# Antibody Fv variants against a bacterial DUF86 domain-containing protein

The antibody covered a helical face of a bacterial DUF86 domain-containing protein, where hydrophobic side chains lay among charged ones, and an adjoining loop bearing two aromatic residues. All structures were modelled, and every effect on binding came from a computed interface score rather than an experiment.

Target sequence: MRRSFLLYLEDILESVNSILNYTGNLSFDELIIDKMRLDAIVRNFEIIGEASGKIPQDIKDKYSFIEWRKISDFRNVLAHEYFGIDYEIMWEIIKNKLPDLQKDTKSILEKEQ

Starting design: VH: EVQLVESGGGLVQPGGSLRLSCAASGFTYDADITNWVRQAPGKGLEWVGQILSLWDLSTTHYAESVKGRFTISRDDSKNSLYLQMNSLKTEDTAVYYCARVELIDDISREYWGQGTTVTVSS VL: DIVMTQTPLSLSVTPGQPASISCKSSQSLLTSRGKTALNWVLQKPGQSPQRLIYEASNRFSGVPDRFSGSGSGTDFTLKISRVEAEDVGVYYCMQTYGAHTFGQGTKLEIK

Backbone model:
Amino acid sequence: MRRSFLLYLEDILESVNSILNYTGNLSFDELIIDKMRLDAIVRNFEIIGEASGKIPQDIKDKYSFIEWRKISDFRNVLAHEYFGIDYEIMWEIIKNKLPDLQKDTKSILEKEQ
Amino acid sequence: EVQLVESGGGLVQPGGSLRLSCAASGFTYDADITNWVRQAPGKGLEWVGQILSLWDLSTTHYAESVKGRFTISRDDSKNSLYLQMNSLKTEDTAVYYCARVELIDDISREYWGQGTTVTVSS
Amino acid sequence: DIVMTQTPLSLSVTPGQPASISCKSSQSLLTSRGKTALNWVLQKPGQSPQRLIYEASNRFSGVPDRFSGSGSGTDFTLKISRVEAEDVGVYYCMQTYGAHTFGQGTKLEIK
Repeated sequence: MRRSFLLYLEDILESVNSILNYTGNLSFDELIIDKMRLDAIVRNFEIIGEASGKIPQDIKDKYSFIEWRKISDFRNVLAHEYFGIDYEIMWEIIKNKLPDLQKDTKSILEKEQ
Repeated sequence: EVQLVESGGGLVQPGGSLRLSCAASGFTYDADITNWVRQAPGKGLEWVGQILSLWDLSTTHYAESVKGRFTISRDDSKNSLYLQMNSLKTEDTAVYYCARVELIDDISREYWGQGTTVTVSS
Repeated sequence: DIVMTQTPLSLSVTPGQPASISCKSSQSLLTSRGKTALNWVLQKPGQSPQRLIYEASNRFSGVPDRFSGSGSGTDFTLKISRVEAEDVGVYYCMQTYGAHTFGQGTKLEIK
């Protein structure tokens, strides 16, 4: 049970790495016209949200500097499209949140191995 | 219990300004989509704009008829949203509603306030 | 802006009978994620609006199953299988594909 959360952290890290790689040095305007790349990015955000929701609460409490609930909430926005997909907020998350999530997830995996 | 309460409506002259508030209570999460929708007397519904708040980030979108004149903002310390209305026109006369969708797992809930009336006339 | 056109604009129904409202959009509402950005909103007399249907066919929580939405592309339908007295009000289709727009509304009355 406790060792299974490492698999979820690995899923998070792998998906974050994929999103950052697919985004690369593209501008926002270049990204939003590439449907295949957008679909891959969105799918990886769904994986991050799913894996984040499966992390045990005691692990979330130990590493509370990660905003676990907010990561899960992004999946709900993407999955339901109540008001359309807001690619601008997705872009802001990629630029402003994912680099820190990458670093923090990698650090936790190194500590818990 | 979830509640939305709009306030700040009133009578204003063309070219004037007014700030509407949408105060929220009973919500358990910060992530949301909030829309402003208005209804002119005897008319149908018209979307004014939205704010999407997620992960301490937010984006705003506006109807063309109000773009450049109206601004949506949030104040997390008061759990409130504002609609700043500048350069008001008589065609802005309406009841203004805020409507909020909570982003909790599989979201199928939406909450509306009772509305606040704005009258723009000389 | 995407134009939403409703028919009929007024509907008078005997209680217990079905009702059907049509909505047509000026362009496809099908998103890149395979979802249809079409919603149905009801405003009962003297009340704030409430959303009934999202993604063309999904009911919001608390909406009775006698309400069903269907359609794809540009043509959409809201059906009420058995109209009840509490169903009176104005029904709007609304698109969320872009800057949101509403249809003109359909007033439902009981005969």

Numbering is sequential along each chain. Heavy-chain CDR-H2 lay against the target helices carrying Phe74 and Ile93, while CDR-H3 and the light chain met the target loop running from His80 to Asp86. Each variant was made from the template, the best design up to that point.

## Heavy-chain L54Q + W55F + light-chain R33H

This variant was far inferior by the score and was dropped. In the template, heavy-chain Leu54 rested on target Asp73 and Phe74, while heavy-chain Trp55 lay against target Lys70, Ile71, Ile93 and Lys97 and hydrogen-bonded to Glu67. Light-chain Arg33 formed a salt bridge with target Glu46. The variant could not be placed reliably, and no single change could be blamed.

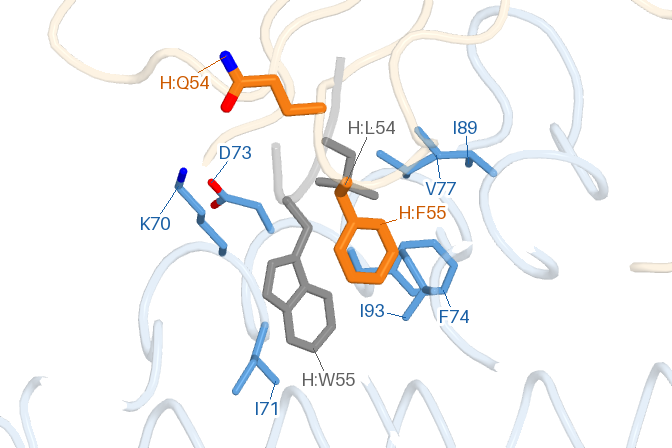
Heavy-chain L54Q + W55F laid onto the template's pose near target Lys70, Asp73, Phe74 and Ile93, with old side chains gray, new ones orange and target residues blue. Throughout, dashed lines are the polar contacts of just the one model drawn; the description keeps to bonds found in a majority of the models.

## Heavy-chain I104L + D105E

Predicted binding was stronger, and this variant became the template. In CDR-H3, residue 104 only grazed target Asn76 before and after. Asp105 had brushed target Arg75, Asn76 and His80, whereas Glu105 made a backbone hydrogen bond to His80. The pair may have seated CDR-H3 better, though neither change was tested alone.

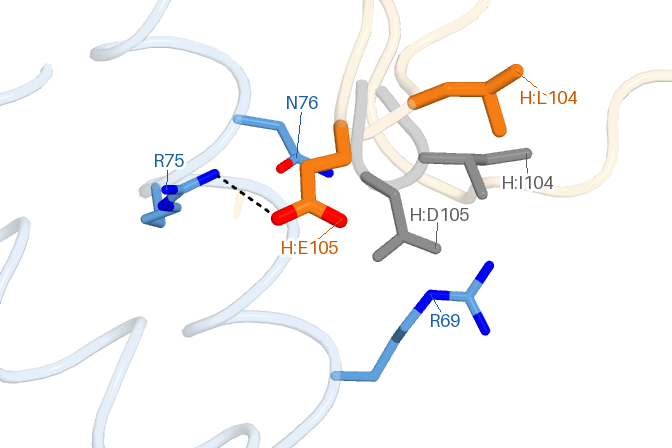
Heavy-chain I104L + D105E with target Arg69, Arg75 and Asn76.

## Heavy-chain L54V

This change was predicted to stabilize the complex and was carried forward. Valine kept leucine's contacts with target Asp73 and Phe74 and added Val77 and Ile89, although backbone hydrogen bonds to target Lys97 and Leu78 were lost elsewhere. The shorter, branched side chain may have fitted more snugly against the helices.

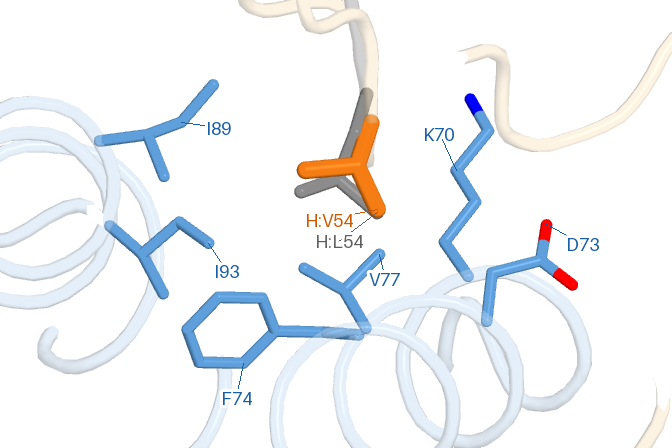
Heavy-chain L54V with target Asp73, Phe74, Val77 and Ile89.

## Light-chain F60L

Predicted binding was essentially unchanged, so the template stayed. Phe60 in CDR-L2 had leaned on target Tyr82, while leucine made no lasting target contact. That aromatic contact appeared dispensable here, perhaps because other binder residues also surrounded Tyr82.

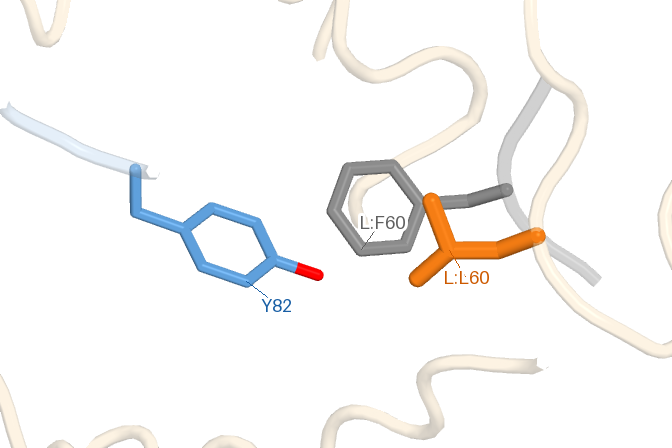
Light-chain F60L with target Tyr82.

## Heavy-chain L52A + light-chain Y54N + Y97W

The variant was predicted to bind more weakly and was set aside. Heavy-chain Leu52 had covered target Val77, Asp86 and Ile89, but alanine scarcely reached Ile89. Light-chain Asn54 retained the framework contact with target Tyr82, and light-chain Trp97 lost tyrosine's faint contacts with target Phe83 and Gly84. A gap left by alanine was a plausible cost, though the three changes were not separated.

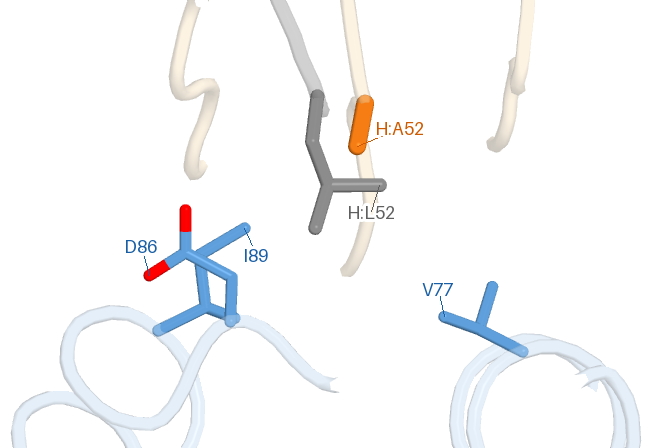
Heavy-chain L52A with target Val77, Asp86 and Ile89.

## Heavy-chain L52N

Asparagine was inferior by the score, and the template kept Leu52. The amide hydrogen-bonded to target Asp86 but gave up leucine's packing against Val77, Asp86 and Ile89. One polar bond apparently could not repay the loss of nonpolar contact, a reading consistent with the alanine variant.

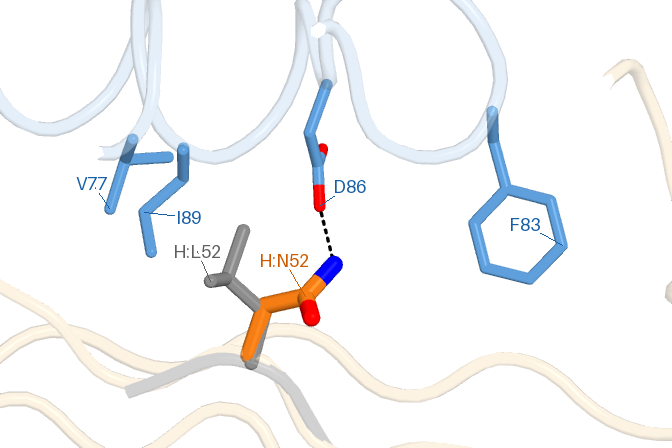
Heavy-chain L52N with target Val77, Phe83, Asp86 and Ile89.

## Heavy-chain V54L + light-chain R33E

Together these changes were predicted to destabilize the complex, and neither was kept. Light-chain Arg33 in CDR-L1 had formed salt bridges with target Glu46 and Glu81. Glutamate lost both and placed a negative charge near target Asp39 and Glu81, probably causing repulsion. V54L also undid an earlier gain, although leucine here touched the same target residues as valine, so contacts alone did not explain valine's advantage.

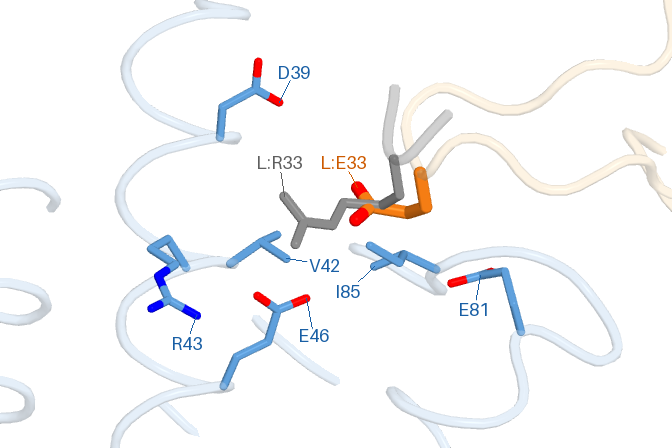
Light-chain R33E with target Asp39, Arg43, Glu46 and Glu81.

## Heavy-chain V101L + S108L + light-chain R33W

Predicted binding was weaker, leaving the template in place. Light-chain Trp33 lay against target Val42 and Leu78 but could not replace arginine's salt bridges. Heavy-chain Leu108 touched target His80, giving up serine's hydrogen bond and packing with Tyr82, while heavy-chain residue 101 stayed against that tyrosine. The lost polar bonds may have contributed, but any of the three changes could have carried a cost.

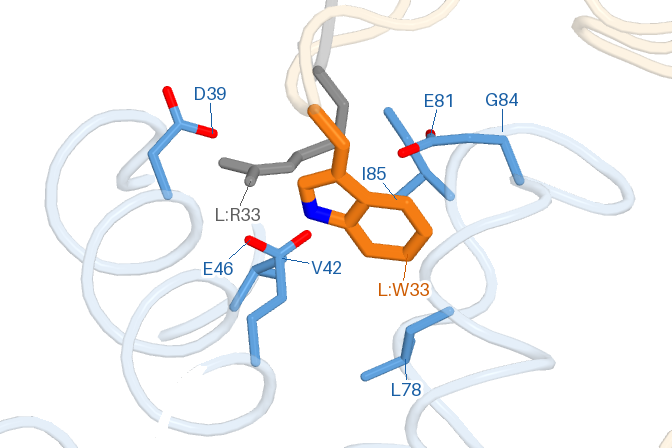
Light-chain R33W with target Val42, Glu46, Leu78 and Glu81.

## Heavy-chain W55M + light-chain F60I

This pair was predicted to bind far more weakly and was discarded. Heavy-chain Met55 still reached target Lys70, Ile93 and Lys97 and gained a backbone hydrogen bond to Lys97, but it lost tryptophan's contact with Ile71 and hydrogen bond to Glu67. Light-chain Ile60 remained against target Tyr82. Since leucine had been tolerated there, W55M was the likelier cause: methionine offered neither the broad indole ring nor its NH donor.

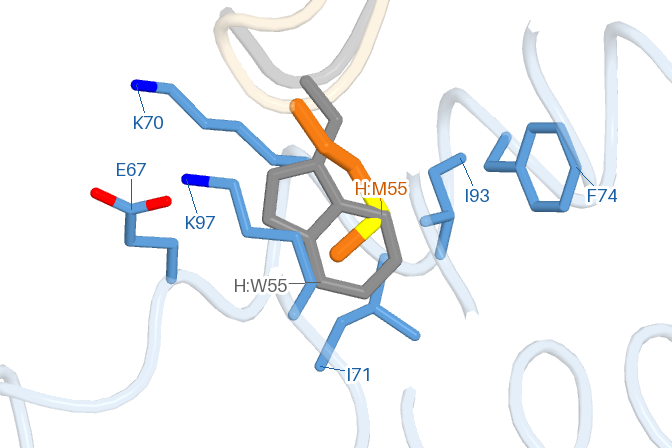
Heavy-chain W55M with target Glu67, Lys70, Ile71, Ile93 and Lys97.

## Heavy-chain Y29S + light-chain A37Q + H100P

The variant was superior by the score and became the template. Light-chain Ala37 had made no consistent target contact, whereas the longer glutamine hydrogen-bonded to the backbone of target Glu81 and Gly84. Light-chain Arg51 also gained a bond to the backbone of target Tyr82.

Light-chain Pro100 rested on target Phe83, as histidine had. Heavy-chain Ser29 in CDR-H1 skimmed target Arg69 and Asp73, where the template's tyrosine had held no stable contact. The new bonds to the target loop offered the simplest explanation, but no variant isolated A37Q.

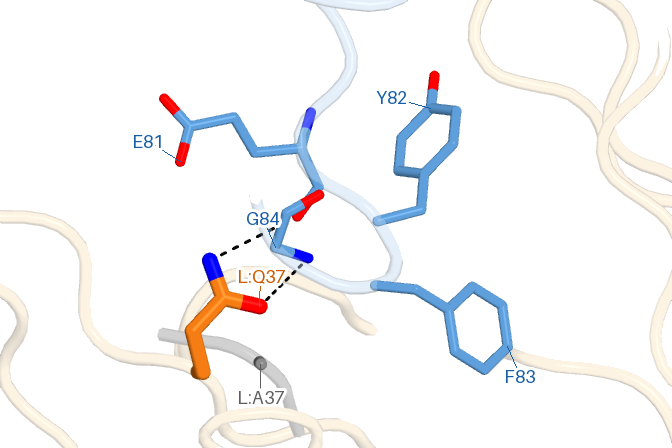
Light-chain A37Q with target Glu81, Tyr82, Phe83 and Gly84.

## Heavy-chain W55Q + I107H

These changes were predicted to destabilize the complex greatly and were not retained. Heavy-chain Gln55 touched target Lys70 and hydrogen-bonded to Asp73, but lost tryptophan's contacts with Glu67, Ile71, Phe74, Ile93 and Lys97. In CDR-H3, residue 107 merely traded a glancing contact with target Tyr82 for one with His80. Uncovering the hydrophobic patch on the helices probably mattered more.

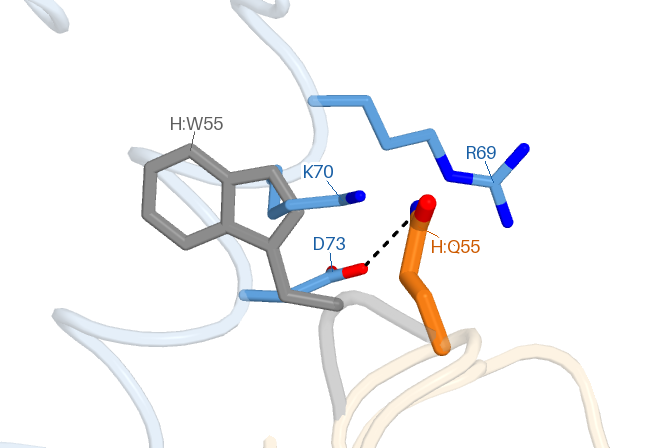
Heavy-chain W55Q with target Arg69, Lys70 and Asp73, the template laid onto the variant's pose.

## Heavy-chain V101L

On its own, this change gave weaker predicted binding, so the template kept valine. Both side chains lay against target Tyr82, and the contacts did not explain the difference. Leucine may have fitted less well at the base of CDR-H3, which could also have burdened the earlier variant containing it.

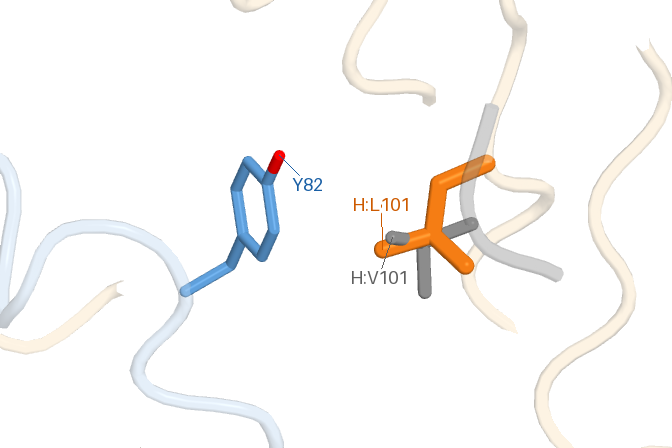
Heavy-chain V101L with target Tyr82.

## Heavy-chain W55R

Arginine was far inferior by the score, and Trp55 stayed. The variant had no reliable pose from which to read contacts. A flexible, positive side chain was probably ill suited to a site lined by target Ile71, Phe74 and Ile93 and flanked by Lys70 and Lys97. This single change supported the suspicion that losing tryptophan had hurt the earlier combinations.

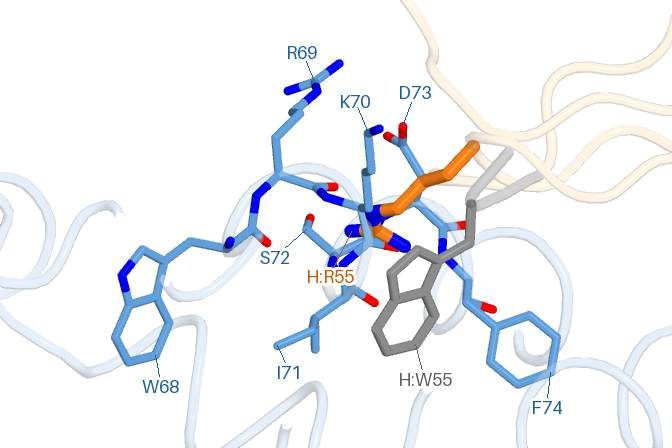
Heavy-chain W55R laid onto the template's pose near target Lys70, Ile71, Asp73 and Phe74.

## Light-chain F60H

The variant was predicted to bind more weakly and was not adopted. Histidine lost phenylalanine's contact with target Tyr82, and heavy-chain Ser108 also stopped packing against that ring. Leucine had given up the same light-chain contact without penalty, so that loss alone was not an explanation. Histidine's polarity or the different template may have mattered.

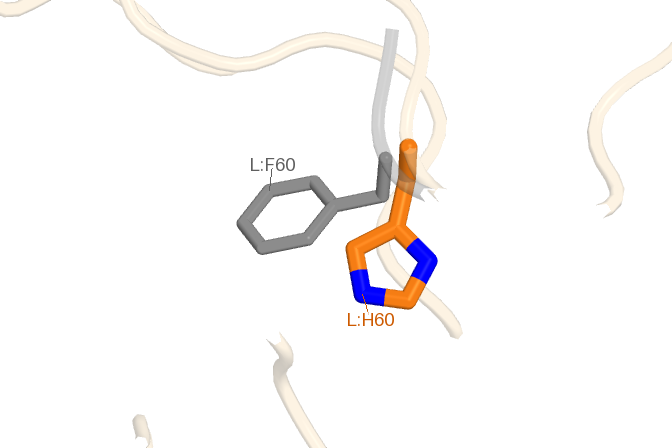
Light-chain F60H, the template laid onto the variant's pose, with no target residue near enough to draw.

## The resulting design

The best design combined heavy-chain Y29S + L54V + I104L + D105E with light-chain A37Q + H100P. It was predicted to bind far more tightly than the starting design, and its interface was modelled with confidence.

Final design: VH: EVQLVESGGGLVQPGGSLRLSCAASGFTSDADITNWVRQAPGKGLEWVGQILSVWDLSTTHYAESVKGRFTISRDDSKNSLYLQMNSLKTEDTAVYYCARVELLEDISREYWGQGTTVTVSS VL: DIVMTQTPLSLSVTPGQPASISCKSSQSLLTSRGKTQLNWVLQKPGQSPQRLIYEASNRFSGVPDRFSGSGSGTDFTLKISRVEAEDVGVYYCMQTYGAPTFGQGTKLEIK

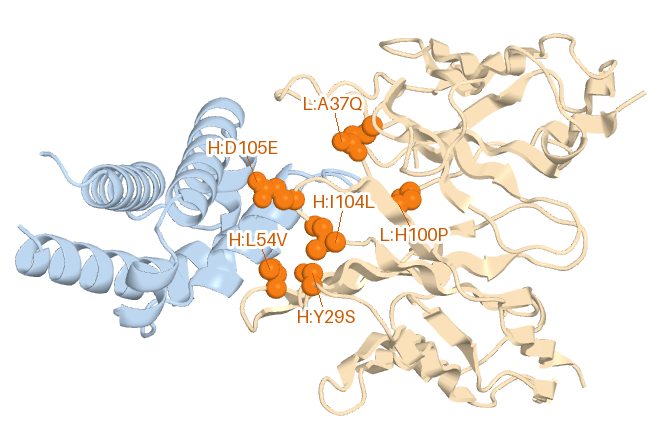
The whole final complex, with the target pale blue, the binder pale orange and side chains that differ from the start as orange spheres.

## What the predictions favored

On the target helices, the predictions favored a hydrophobic CDR-H2. Heavy-chain Trp55 covered target Ile71, Phe74 and Ile93 while bonding to Glu67, and every variant that replaced it was far inferior by the score, though only arginine was tested alone. Beside it, heavy-chain position 54 did better with compact valine than leucine, and position 52 did better with leucine than a small or polar residue.

At the target loop, they favored close packing around Tyr82 and Phe83, with valine rather than leucine at heavy-chain position 101. Backbone hydrogen bonds accompanied the gains from heavy-chain I104L + D105E and from the combination containing light-chain Gln37. Light-chain position 60 tolerated leucine, while histidine was disfavored.

Near target Glu46 and Glu81, they favored keeping the positive charge of light-chain Arg33, although its replacements always came with other changes. The changes to avoid, by these predictions, were placing an acid against that acidic patch, trading hydrophobic contact on the helices for a lone hydrogen bond and, above all, removing heavy-chain Trp55.